The starting design is a 117-residue nanobody (VHH) set against a DUF4174 domain-containing protein from Aquimarina, of which the sequence here may cover just one domain. Every structure and every change in binding described below is computed, not measured.

Target: MKTLILLLTMLPIVSFSQDLDKHRWEDRLILVLADSYKNPKLVKQLKQFKNKSKSLEDRKLIVYQITPNSYQTGIDKNTSTKSNAVYKVYNPSNEDFKIILIGLDGSIKLKSNKVLLSTQIFDQIDQMPMRRQELRIKN

Starting nanobody: QLQLVESGGGLVQAGGSLRLSCTASGSPNMMGWFRQGPGKEREFVAYIIVGTGNTYYADSVKGRFTISRDNAKNTLYLQMNSLKSEDTAVYYCAAARFTTGKTSAVWGKGTRVTVSS

The predicted pose of the binder on its target:
Amino acid sequence: MKTLILLLTMLPIVSFSQDLDKHRWEDRLILVLADSYKNPKLVKQLKQFKNKSKSLEDRKLIVYQITPNSYQTGIDKNTSTKSNAVYKVYNPSNEDFKIILIGLDGSIKLKSNKVLLSTQIFDQIDQMPMRRQELRIKN
Amino acid sequence: QLQLVESGGGLVQAGGSLRLSCTASGSPNMMGWFRQGPGKEREFVAYIIVGTGNTYYADSVKGRFTISRDNAKNTLYLQMNSLKSEDTAVYYCAAARFTTGKTSAVWGKGTRVTVSS
Repeated sequence: MKTLILLLTMLPIVSFSQDLDKHRWEDRLILVLADSYKNPKLVKQLKQFKNKSKSLEDRKLIVYQITPNSYQTGIDKNTSTKSNAVYKVYNPSNEDFKIILIGLDGSIKLKSNKVLLSTQIFDQIDQMPMRRQELRIKN
Repeated sequence: QLQLVESGGGLVQAGGSLRLSCTASGSPNMMGWFRQGPGKEREFVAYIIVGTGNTYYADSVKGRFTISRDNAKNTLYLQMNSLKSEDTAVYYCAAARFTTGKTSAVWGKGTRVTVSS
């Protein structure tokens, strides 16, 4: 008797990775995750980036606001994209607020459940090897 | 324009070794390897800074994989030893050139590595 039953489960495609995969090797990401766009810590965190557009741009920083059911790009009100996948990957414990810095290589460089000063984030980036190479080549 | 051509993928038994190659047609600031396993996002594997030769590795591959570059052949290598089934992925060569406020990346087509148990 030779009954080989391989239950081949096709691995599910993780849809959130397509949304953020475009940034690999090109952009750094700040993910601001909260239960809503009106969450007080999210609002306070976005204020840290107000009037910092040149500092964000120089460091290739793209800000994402992420809730359980949608996300939007930028620090201002913008069009939302319906998605629950990005939130599930980066906030699986469902904390009410989280900020994550993702480097050019796609790895998490910093995470916190408290609001961070923009200077704390910029100083962290400025110590990264890829950032140091950018600064050496900058002319 | 910067162009990348990968080769060296294939089927290999767990515990085995494989060497990937990527030939570049230009002068990037960095070169590296990323991989995408079935149903997973593309993840960092290793990179080298061309000017200094400094290398950096993902924790999952440290001690098993070695990235290197042959300047005479303009070729990037990834030596993969002690392969595990979780290393099964399409491996992409990547190169980056920095500009003020922007990094421009170029990607290869990928080469498939399958690690069987």

Residues are numbered sequentially along each chain, not by an antibody scheme. The nanobody surrounds target Trp25 with Met30, Phe34, Tyr47, Ala96 and Ala105. To one side, its framework residues Glu41 and Arg42 form salt bridges with target Arg24 and Asp21, respectively. Its third binding loop, CDR3, hydrogen-bonds to target Glu26 and Lys60 and lays Phe98 against target Gln133, Glu134 and Ile137. Each candidate makes one replacement in the incumbent, the best nanobody so far.

What happens when p.Phe98Leu exchanges an aromatic ring in CDR3 for a branched aliphatic side chain?

Result: Predicted affinity rises, and the candidate becomes the incumbent. Leu98 keeps the contact with target Glu134 but leaves Gln133 and Ile137 for Met130, a suitable nonpolar partner. Nearby, binder Thr99 gains a backbone hydrogen bond to target Lys60, and binder Thr100 meets target Asp58. Some packing on target Trp25 and Glu26 is lost, so the benefit may reflect how the whole loop settles.

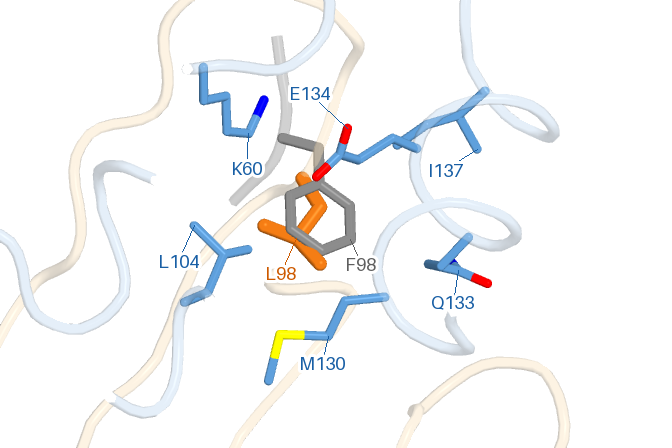
The p.Phe98Leu site, with the old side chain in gray, the new one in orange and target residues, including Met130, Gln133, Glu134 and Ile137, in blue. Only one of the repeated predictions is pictured each time, with dashes for its possible hydrogen bonds; the discussion ignores those that don't recur across predictions.

How does p.Thr100Arg, which adds a positive charge to CDR3, affect binding?

Result: Predicted affinity is essentially unchanged, so the incumbent stays. Like threonine, the arginine rests on target Asp58, Glu134 and Leu135. It adds a salt bridge to Asp58 but also approaches target Arg131, and the attraction and repulsion may cancel.

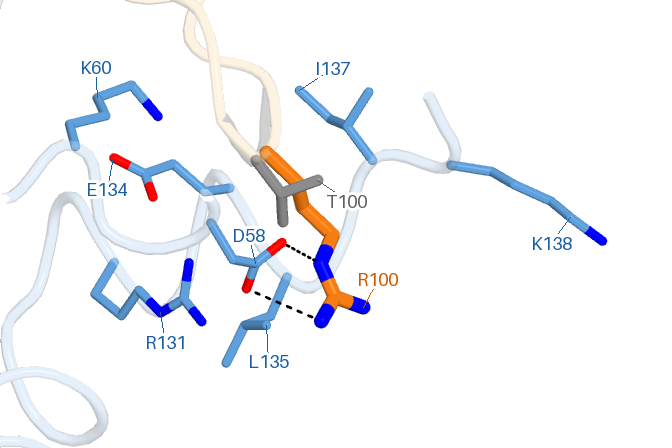
The p.Thr100Arg site with target Asp58, Arg131, Glu134 and Leu135.

What follows from p.Ala105Gly, which removes a methyl group late in CDR3?

Result: The candidate is predicted to bind much more weakly and is dropped. Alanine lies against target Trp25 and makes a backbone hydrogen bond to target Glu26, whereas glycine only grazes Glu26. Binder Thr100 and Gly101 also lose contacts with target Asp58, suggesting that the missing methyl and freer backbone unsettle the loop.

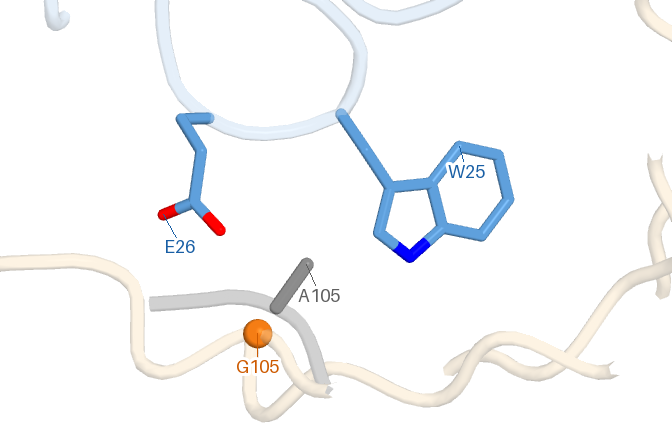
The p.Ala105Gly site with target Trp25 and Glu26.

What does a lysine do at the neighboring position, in p.Ser104Lys?

Result: This replacement is predicted to boost binding and is carried forward. Both side chains make only marginal contact with target Glu26, although binder Ala105 now packs against that glutamate and binder Ile49 reaches target Pro129. Attraction between lysine and Glu26 is a plausible contributor, but the direct contacts in this model do not establish it.

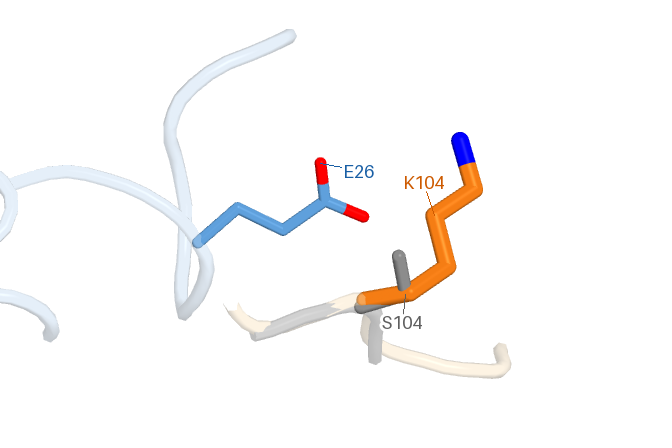
The p.Ser104Lys site with target Glu26.

How does the first binding loop, CDR1, respond to an acid in p.Met31Asp?

Result: Predicted affinity falls, and Met31 stays. Either residue only brushes target Trp25. Binder Phe44 gains contact with that tryptophan while binder Ile49 parts from target Pro129. These shifts explain little; methionine may instead help support the nanobody's own loop.

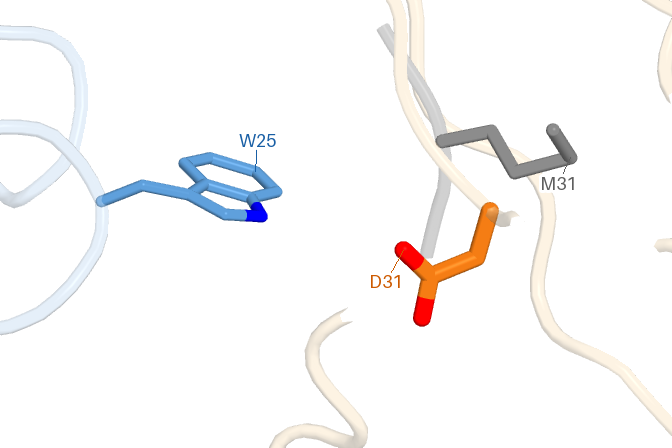
The p.Met31Asp site with target Trp25.

What if p.Gly32Glu puts a side chain where the binder has none?

Result: The replacement is predicted to diminish binding greatly and is not kept. Glycine hardly meets target Trp25, while glutamate hydrogen-bonds to it and forms a salt bridge with target Arg24. However, binder Phe34 loses its packing against both. The glutamate probably intrudes on an aromatic contact worth more than the new polar bonds.

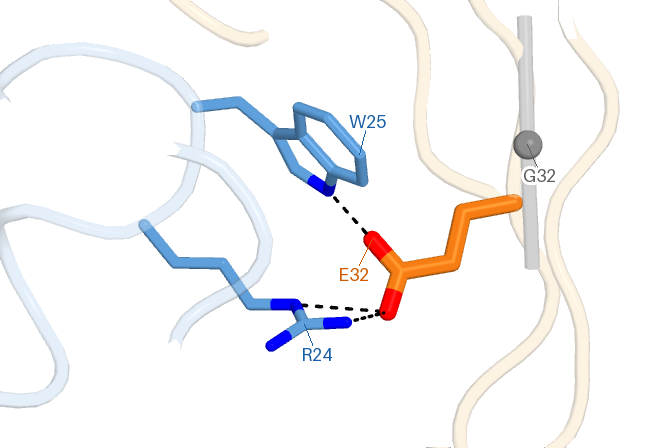
The p.Gly32Glu site with target Arg24 and Trp25.

What is the effect of a glutamate in CDR3, through p.Thr103Glu?

Result: Predicted affinity falls sharply, leaving the incumbent in place. Threonine both touches and hydrogen-bonds to target Lys60. Glutamate does neither, despite its complementary charge, and just skims target Glu26. The backbone bond between binder Gly101 and target Asp58 also goes. The site seems to suit a short hydroxyl side chain better than a long acid.

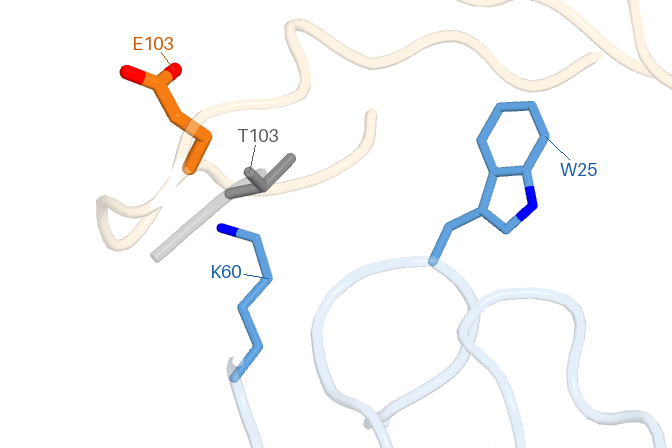
The p.Thr103Glu site with target Trp25 and Lys60.

How does the candidate fare with the larger, two-ring side chain of p.Leu98Trp?

Result: It is predicted to bind far more weakly, so leucine remains. Tryptophan gives up target Met130 and Glu134 to lie against Gln133 and Ile137, and binder Thr100 also loses target Glu134. The indole may be too bulky for the space leucine occupies.

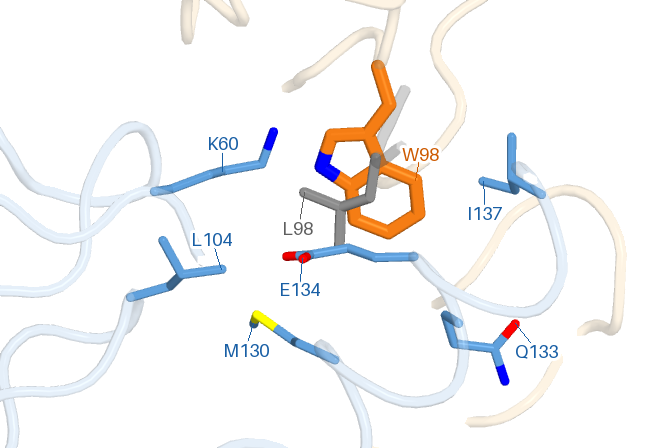
The p.Leu98Trp site with target Met130, Gln133, Glu134 and Ile137.

What does p.Thr100Arg do now that the incumbent carries Lys104?

Result: Predicted binding is again about level, and Thr100 is retained. Arginine pairs with target Asp58 but sits near the like charge of target Arg131. This time it also forfeits threonine's packing on target Asp58, Glu134 and Leu135, and binder Gly101 loses its backbone bond to Asp58. The salt bridge appears merely to offset these costs.

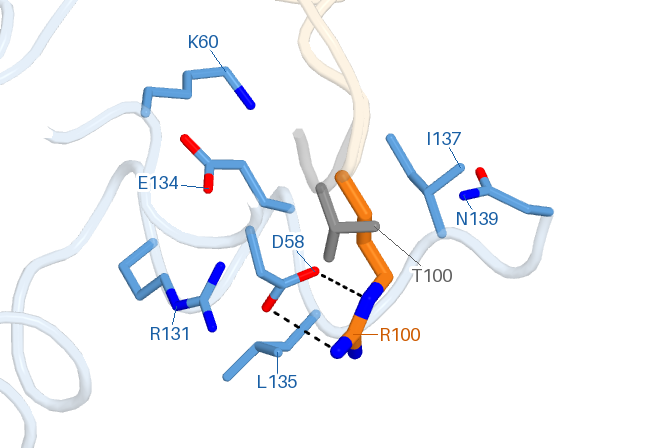
The p.Thr100Arg site with target Asp58, Lys60, Arg131, Glu134 and Leu135.

What comes of p.Thr99Gln, which lengthens a polar side chain in CDR3?

Result: Predicted affinity holds steady, and the incumbent is unchanged. Glutamine loses threonine's contacts with target Ile137 and Asn139 but preserves the backbone hydrogen bond to target Lys60. The main chain probably matters more here than the side chain.

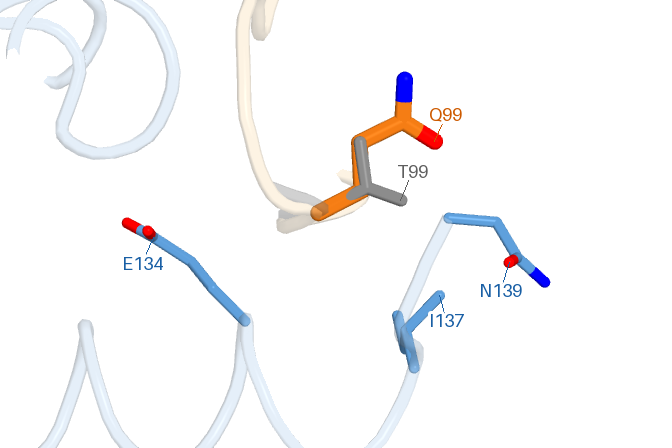
The p.Thr99Gln site with target Glu134, Ile137 and Asn139.

What happens if p.Leu98Phe restores the original ring in the present incumbent?

Result: The candidate is predicted to bind about as tightly, and Leu98 stays. In place of leucine's contacts with target Met130 and Glu134, the ring finds target Trp25 and Leu104, a different berth from its starting one. These nonpolar partners may explain why reversing the earlier replacement has no clear cost.

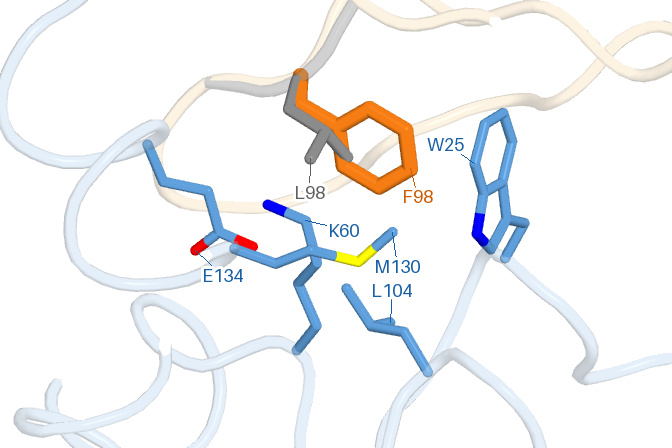
The p.Leu98Phe site with target Trp25, Leu104, Met130 and Glu134.

How does p.Ala105Lys, placing a positive charge beside target Glu26, turn out?

Result: Binding is predicted to be weaker, so alanine is kept. Lysine preserves alanine's contacts with target Trp25 and Glu26, adding a salt bridge to Glu26 and a hydrogen bond to the backbone of target Arg24. Yet binder Glu41 and Arg42 lose their salt bridges to target Arg24 and Asp21, which may outweigh the local gains.

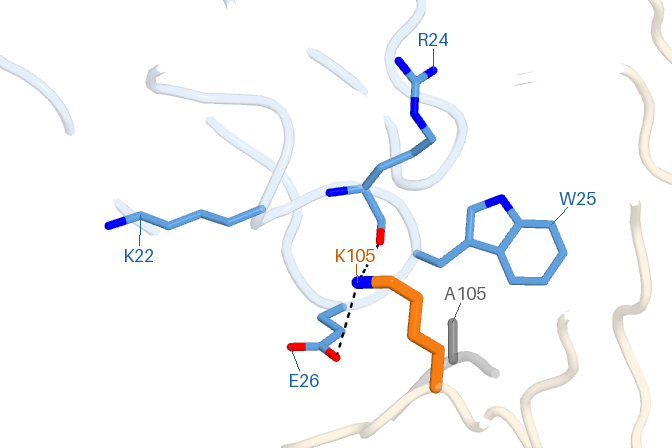
The p.Ala105Lys site with target Arg24, Trp25 and Glu26.

What does shortening a polar CDR1 residue with p.Asn29Ser do?

Result: It is predicted to diminish binding, and the candidate is set aside. Asparagine rests against target Gln133, whereas serine scarcely reaches Gln133 or Ile137. Binder Ile49 also loses target Pro129. Serine may be too short to support this edge of the interface.

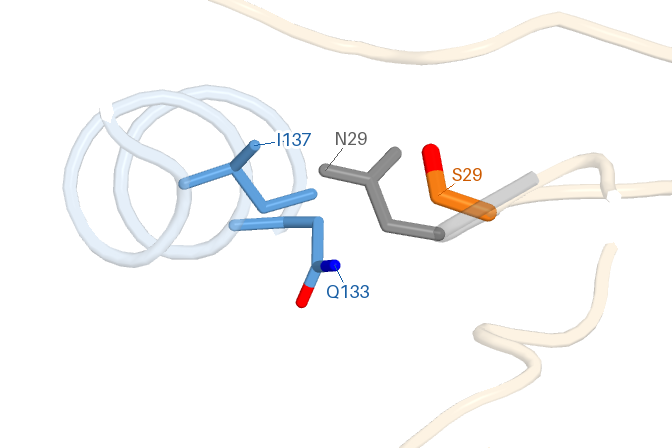
The p.Asn29Ser site with target Gln133 and Ile137.

What happens when p.Lys104Gly removes a side chain from CDR3?

Result: Predicted affinity falls steeply, and the binder keeps Lys104. Lysine's light touch on target Glu26 gives way to no lasting contact. Binder Thr103 also loses its hydrogen bond to target Lys60, and binder Ala105 its packing on Glu26. Added flexibility, perhaps together with the lost charge, seems to disturb these neighbors.

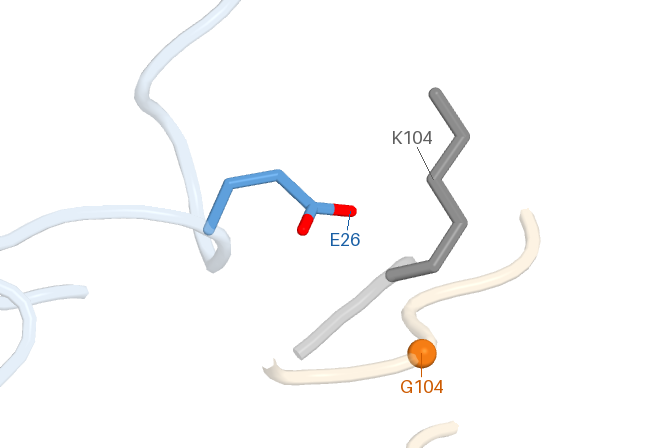
The p.Lys104Gly site with target Glu26.

How does a polar amide compare with leucine in p.Leu98Gln?

Result: There is no appreciable change in predicted affinity, so the incumbent stands. Glutamine trades packing on target Met130 and Glu134 for a hydrogen bond to the backbone of target Trp25. The exchange appears roughly even, suggesting that this position need not be hydrophobic.

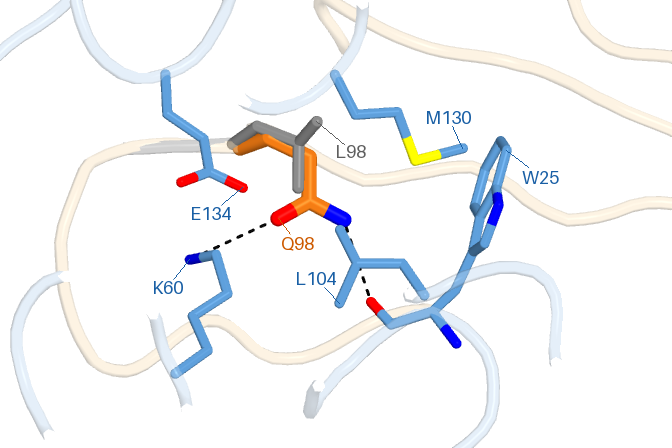
The p.Leu98Gln site with target Trp25, Met130 and Glu134.

What if p.Met30Trp brings an aromatic CDR1 side chain up to target Trp25?

Result: The candidate is predicted to bind much more weakly and is discarded. The new residue retains methionine's contacts with target Trp25 and Met130 and adds Gln133. CDR3, however, loses the links from Leu98 to target Met130, Thr99 to target Lys60 and Thr100 to target Asp58. The large ring probably crowds that loop.

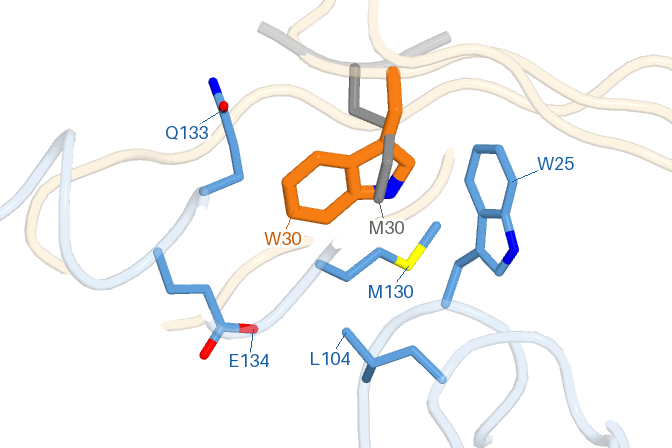
The p.Met30Trp site with target Trp25, Met130 and Gln133.

What is the effect of p.Thr103Ser, which removes a methyl and leaves the hydroxyl?

Result: Predicted binding is much the same, and threonine remains. Serine no longer packs against target Lys60 but still hydrogen-bonds to it. Together with the glutamate candidate, this points to the hydrogen bond as the position's main contribution.

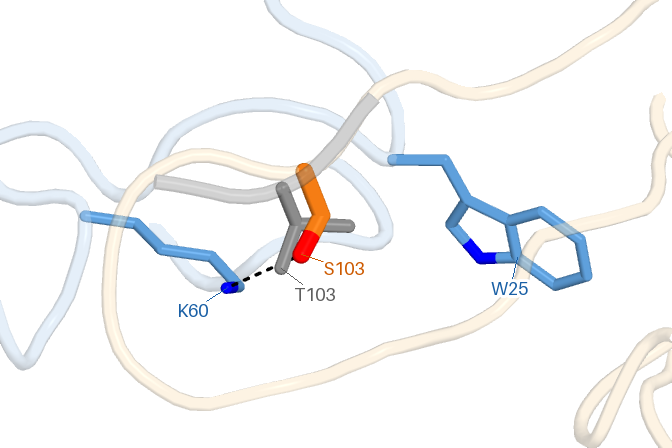
The p.Thr103Ser site with target Trp25 and Lys60.

How does CDR1 respond to the short, branched side chain of p.Met30Val?

Result: The candidate is predicted to bind more tightly and becomes the incumbent. Valine stays against target Trp25 while releasing Met130, and binder Arg42 gains a hydrogen bond to the backbone of target Asp21. With valine ahead of methionine and tryptophan far behind, a compact residue may cover Trp25 while leaving its neighbors room to settle.

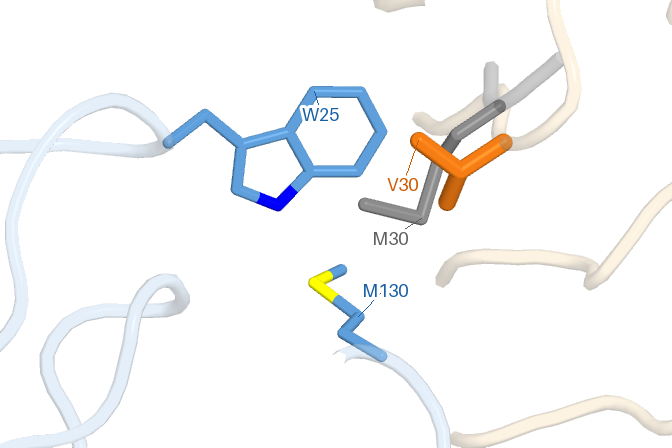
The p.Met30Val site with target Trp25 and Met130.

The best design overall combines p.Met30Val, p.Phe98Leu and p.Ser104Lys. It is predicted to bind far more tightly than the starting nanobody, and its interface is modelled with confidence.

Final nanobody: QLQLVESGGGLVQAGGSLRLSCTASGSPNVMGWFRQGPGKEREFVAYIIVGTGNTYYADSVKGRFTISRDNAKNTLYLQMNSLKSEDTAVYYCAAARLTTGKTKAVWGKGTRVTVSS

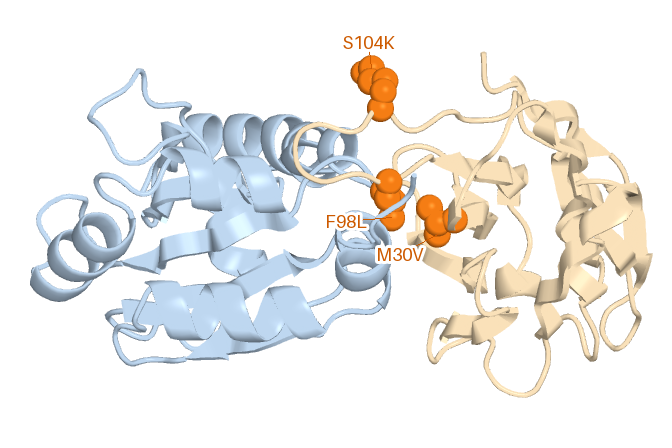
The whole final complex, with the target in pale blue, the binder in pale orange and the side chains that differ from the start as orange spheres.

For this target, the predictions favor a close but uncrowded nonpolar enclosure of Trp25, supplied by binder Val30, Phe34, Tyr47, Ala94 and Ala105. Among the residues tried, the binder does best with compact valine at 30, glycine at 32 and alanine at 105. In CDR1, Asn29 is also preferred to serine and Met31 to aspartate.

Around that center, the predictions favor polar anchors. Binder Glu41 and Arg42 pair with target Arg24 and Asp21, while the backbone of binder Thr99 and Gly101 holds the target's Asp58 and Lys60 patch. Binder position 103 calls for a small hydroxyl side chain, and 104 for lysine, which forms a salt bridge with target Glu26 in the final model. There is more latitude at binder positions 99 and 100, and at 98, where glutamine and phenylalanine match leucine once Lys104 is present.

The predictions argue against tryptophan at binder positions 30 and 98, glycine at 104 and 105, and acids at 31, 32 and 103. They also give no net reward for the salt bridges introduced at 32, 100 and 105, so a new charge pair should be weighed against the contacts it displaces.